The target was a small DUF3136 domain-containing protein from Synechococcales. Its site was mostly helical, mixing charged and hydrophobic side chains, with a loop near the N-terminus alongside. The binder was an antibody Fv, numbered here sequentially along each chain.

Target: MPQVQGQPPTIGELEAKYSLYCKAMRLLLKEGRTMEAIQRTVCWSRLEQLHICLPSRYKSPDYLYAVLKRDLR

Starting design: VH: QVQLVQSGAEVKKPGASVKVSCKAFGYTFTDYAIHWVRQAPGQGLEWVGWIQINNGETRYAQKFQGRVTMTRDTSISTAYMELSRLRSDDTAVYYCARDLEPLGSGVAAYWGQGTMVTVSS VL: DIQMTQSPSSVSASVGDRVTIACQASQSIIKELNWYQQRPGKAPQLLIYKASTLQSGVPSRFSGSGSGTDFTLTINSLQPEDFATYYCQQSFEFPPTFGGGTKLEIK

All structures and binding outcomes here were computed, and none was measured. Each step edited the parent sequence, meaning the best design so far, and edits were carried forward only where stated.

Step 1 made light-chain I30Y in CDR-L1, where isoleucine grazed target L28 and E31. The variant ranked far lower than the start. No reliable pose emerged to show how the larger ring sat.

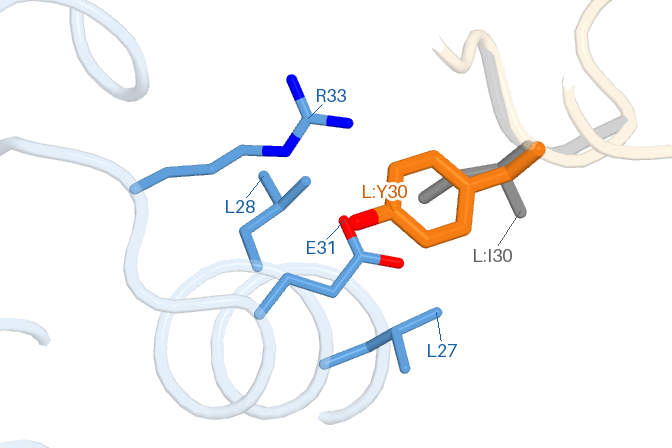
Light-chain I30Y on the parent's pose near target L27, L28, E31 and R33, with the old side chain gray, the new one orange and the target's residues blue. In every panel, a dashed line is a polar contact in that particular model; a bond that most other predictions lack is treated as absent in the text.

Step 2 paired heavy-chain R59H in CDR-H2 with S105W in CDR-H3. The arginine had brushed target S45 and E48, and the serine target V42 and R46. The modelled interaction got much weaker, with no convincing placement. Tryptophan may have been too bulky, but neither edit was tested alone.

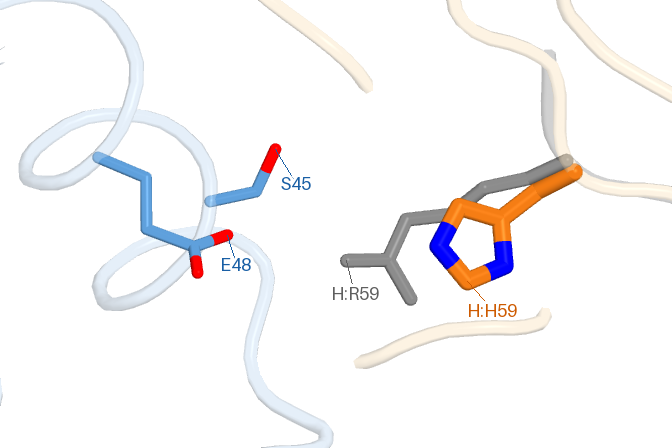
Heavy-chain R59H on the parent's pose, beside target S45 and E48.

In step 3, heavy-chain Q52N shortened a CDR-H2 side chain that rested against target Q49. It scored far below the parent sequence, and its pose was uncertain. Asparagine keeps the amide but is one carbon shorter, so reach probably mattered.

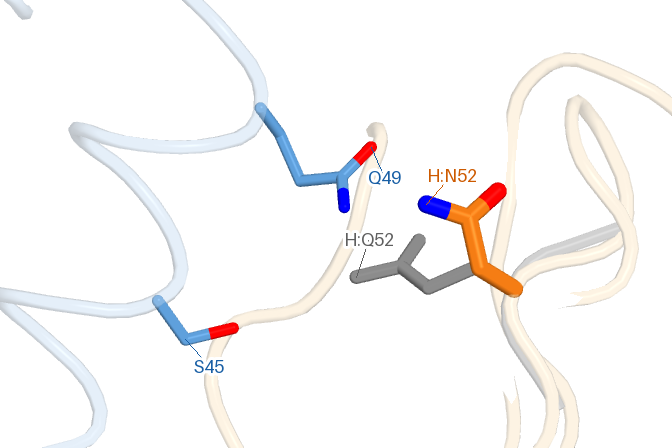
Heavy-chain Q52N on the parent's pose, with target S45 and Q49.

Step 4 combined heavy-chain D31S in CDR-H1 with light-chain S91G in CDR-L3. The aspartate had skimmed target Q7 and P9, and the serine target V42. The pair ranked higher and became the parent sequence. Contacts stayed faint, with the new serine near target P8 and P9 and the glycine near V42, so they did not explain the gain.

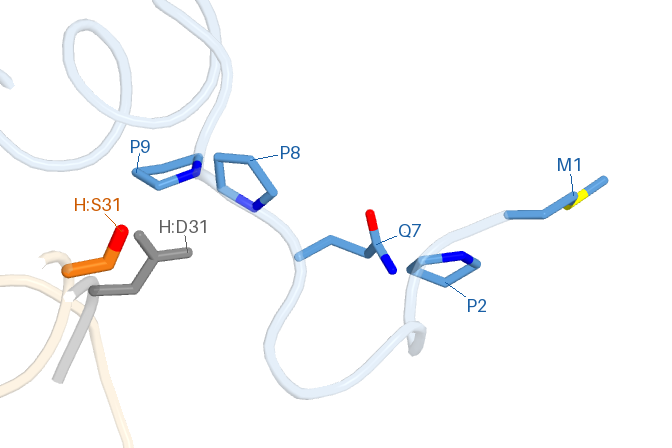
Heavy-chain D31S with target M1, P2, Q7, P8 and P9.

Step 5 added a hydroxyl in CDR-L3 through light-chain F94Y. The phenylalanine lay against target T41, V42 and S45, and its backbone hydrogen-bonded to that of target R40. The edit was predicted to destabilize the complex severely. No dependable pose resulted, though a snug site might lack room for the hydroxyl.

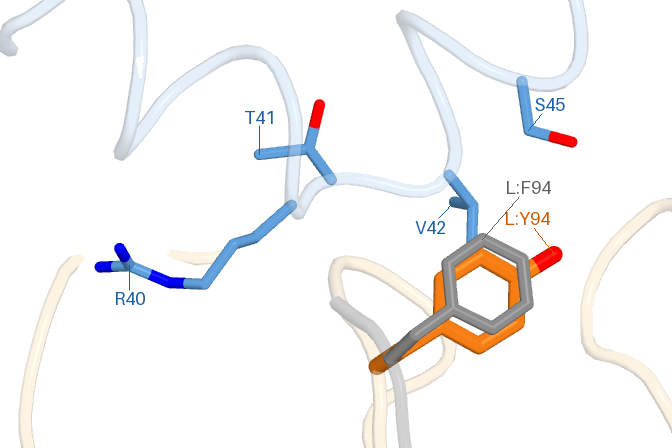
Light-chain F94Y with target R40, T41, V42 and S45.

Step 6 tried light-chain I30Y on the updated parent sequence, whose isoleucine made glancing contact with target L27, L28, E31 and R33. This variant was expected to be a stronger binder, and the edit was kept. Tyrosine nestled against those same residues and hydrogen-bonded to E31 and R33, plausibly because a ring with a polar tip suited this partly greasy, partly charged patch. Given step 1, the benefit apparently depended on one or both edits from step 4, for reasons the contacts did not reveal.

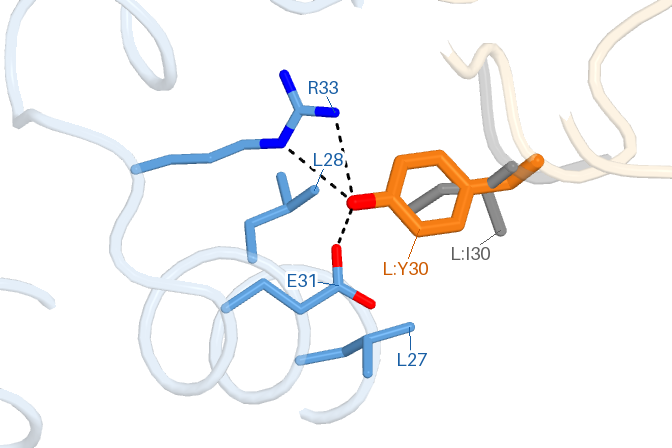
Light-chain I30Y among target L27, L28, E31 and R33.

Step 7 made heavy-chain E101Y, replacing a CDR-H3 glutamate that formed salt bridges with target K17 and R46. The modelled interaction became far weaker. The antibody could not be placed reliably, perhaps because those positive residues had lost their negative partner.

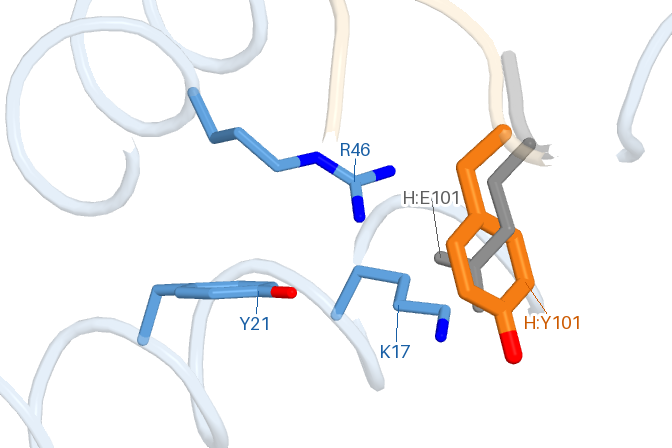
Heavy-chain E101Y on the parent's pose, near target K17, Y21 and R46.

Step 8 swapped the same salt-bridging glutamate for something smaller, with heavy-chain E101T. This ranked far lower too, again without a clear pose. Large and small neutral replacements had fared alike, pointing to lost charge more than to bulk.

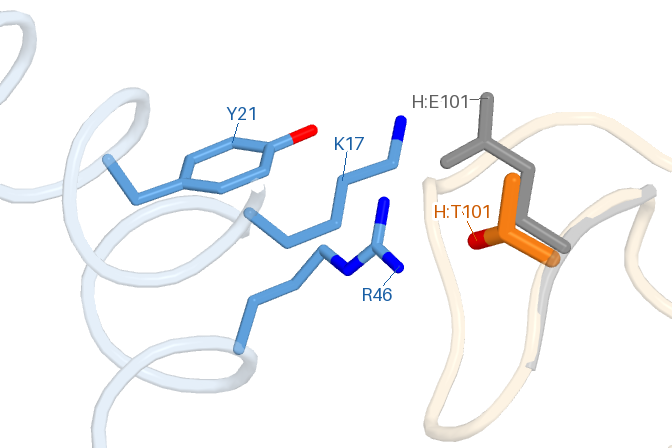
Heavy-chain E101T on the parent's pose, near target K17, Y21 and R46.

Step 9 joined heavy-chain G26L in CDR-H1 to N54D in CDR-H2. The glycine had just reached target Q5, while the asparagine hydrogen-bonded to target Q49. The variant scored far below the parent sequence and had no settled pose. Aspartate's side chain cannot donate a hydrogen bond as asparagine's can, but losing glycine's flexibility could also have been responsible.

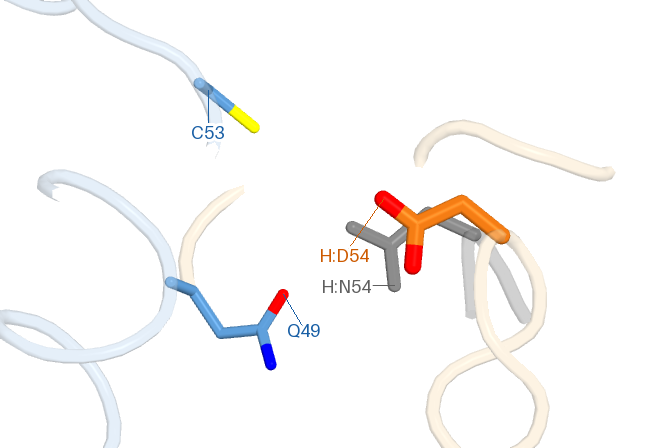
Heavy-chain N54D on the parent's pose, beside target Q49 and C53.

Step 10 made heavy-chain S105F and light-chain Y30A. The serine lightly touched target V42 and R46, and the tyrosine covered target L27, L28, E31 and R33. A much weaker binder was predicted, with no trustworthy pose. Removing the tyrosine ring was a likely cost, though crowding at heavy-chain position 105 was possible, as in step 2.

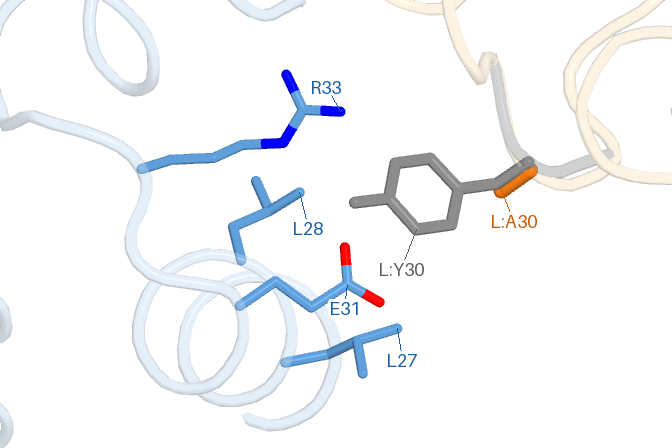
Light-chain Y30A on the parent's pose, with target L27, L28, E31 and R33.

In step 11, light-chain F92R replaced a CDR-L3 residue that leaned on target L28, R33 and T41 and shared a backbone hydrogen bond with target V42. It ranked far lower. Arginine kept the backbone bond and gained a salt bridge to target E31, but sat near the positive R33. Meanwhile, light-chain Y30 lost its hold on target L28 and E31. The new bridge apparently could not repay the lost packing, the repulsion and the disturbed neighbour.

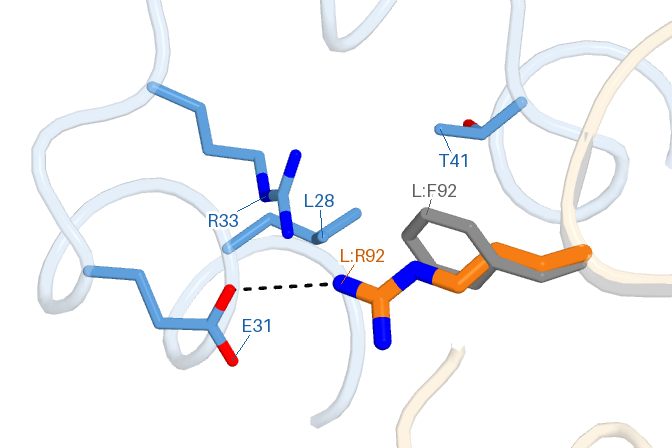
Light-chain F92R with target L28, E31, R33 and T41.

Step 12 combined heavy-chain Y32A in CDR-H1 with G106R in CDR-H3. The tyrosine had grazed target G6 and Q7, and the glycine target V42. Together the edits were predicted to destabilize the complex greatly, leaving its geometry uncertain. Arginine may not have fitted in glycine's space, although its effect was not isolated.

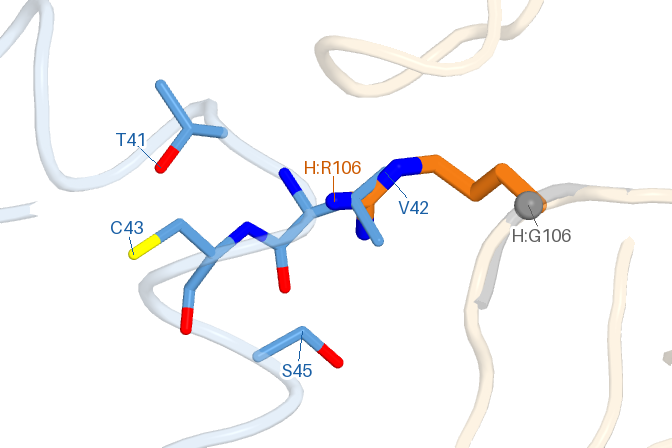
Heavy-chain G106R on the parent's pose, near target T41, V42, C43 and S45.

Step 13, heavy-chain Y27F, took the hydroxyl off a CDR-H1 ring resting on target G6. The ranking was essentially unchanged, and the parent sequence stayed. Phenylalanine made no lasting target contact, and heavy-chain T28 lost its backbone-to-backbone hydrogen bond with G6, suggesting that these contacts contributed little.

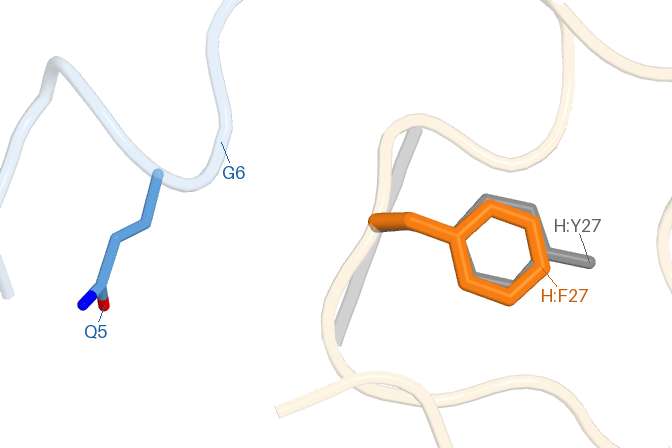
Heavy-chain Y27F beside target Q5 and G6.

Step 14 paired heavy-chain T28V with the light-chain reversal G91S. The threonine hydrogen-bonded to the backbone of target G6 and lay against P8, while the glycine brushed target V42. The variant scored about level with the parent sequence and was not kept. Valine retained the P8 packing without the hydrogen bonds, and serine likewise only brushed V42. Unless the edits offset each other, neither those bonds nor the glycine was essential here.

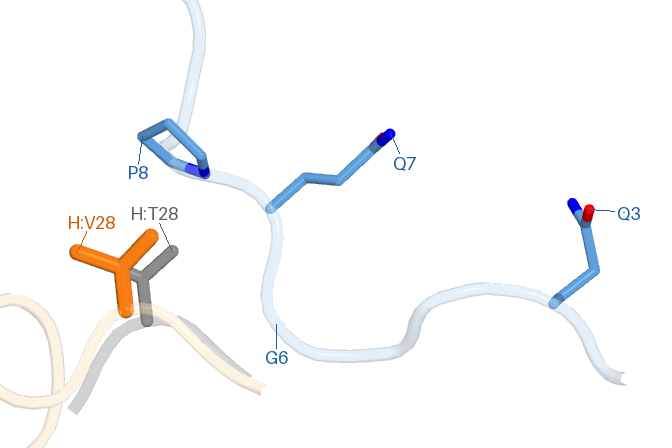
Heavy-chain T28V with target Q3, G6, Q7 and P8.

In step 15, light-chain F94N removed the ring lying on target T41, V42 and S45. The modelled interaction got much weaker. Asparagine preserved the backbone bond to target R40 and added hydrogen bonds to that residue's backbone and to target S45, but these seemingly could not replace the ring's packing.

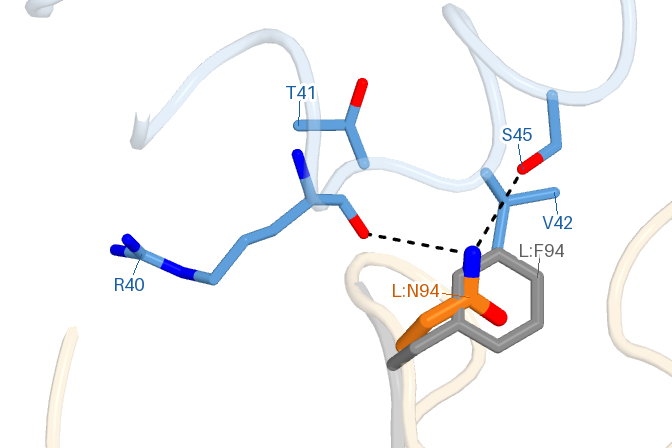
Light-chain F94N with target R40, T41, V42 and S45.

Step 16 brought together heavy-chain N54D and light-chain F94Y, altering a hydrogen-bond partner of target Q49 and the ring against target T41, V42 and S45. The variant ranked far lower and gave no credible pose. Since F94Y alone had caused a large drop, this said little about N54D.

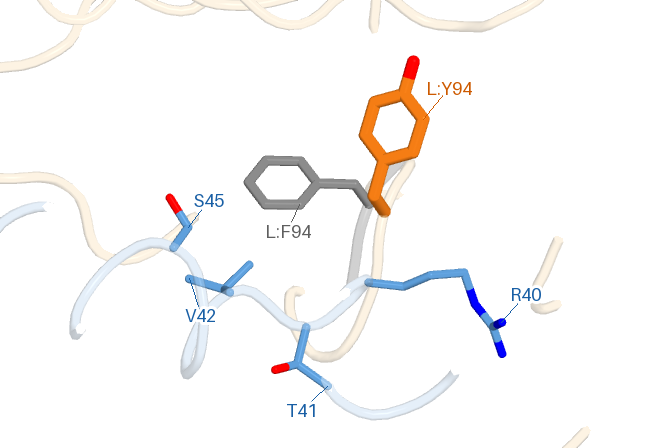
Light-chain F94Y on the parent's pose, with target R40, T41, V42 and S45.

The best design was the one from step 6, carrying heavy-chain D31S and light-chain I30Y and S91G. It ranked far higher than the start, with a confidently predicted interface.

Final design: VH: QVQLVQSGAEVKKPGASVKVSCKAFGYTFTSYAIHWVRQAPGQGLEWVGWIQINNGETRYAQKFQGRVTMTRDTSISTAYMELSRLRSDDTAVYYCARDLEPLGSGVAAYWGQGTMVTVSS VL: DIQMTQSPSSVSASVGDRVTIACQASQSIYKELNWYQQRPGKAPQLLIYKASTLQSGVPSRFSGSGSGTDFTLTINSLQPEDFATYYCQQGFEFPPTFGGGTKLEIK

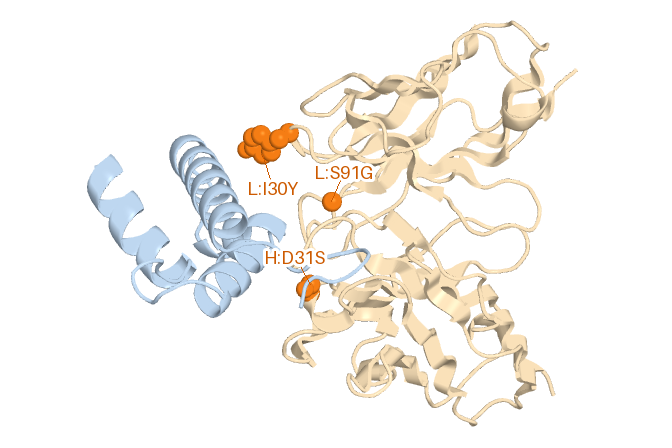
The whole final complex, with the target pale blue, the binder pale orange and side chains that differ from the start as orange spheres.

Overall, the predictions favored a trio of light-chain aromatics: Y30 against target L27, L28, E31 and R33, F92 against L28, R33 and T41, and F94 against T41, V42 and S45. They also favored negatively charged heavy-chain E101 facing target K17 and R46, and the longer amide of heavy-chain Q52 at target Q49, where heavy-chain N54 and E57 supplied hydrogen bonds. Other modelled contacts went untested, including heavy-chain L103 on target Q49, L50 and C53, and light-chain E93 bridging to target R40.

Contacts with target G6 appeared dispensable. The predictions argued against neutralizing heavy-chain E101, shortening heavy-chain Q52, adding a hydroxyl to light-chain F94 and, less certainly, adding bulk at heavy-chain S105 or G106. They also disfavored trading either light-chain F92 or F94 for a polar side chain, even one that gained a salt bridge or hydrogen bonds.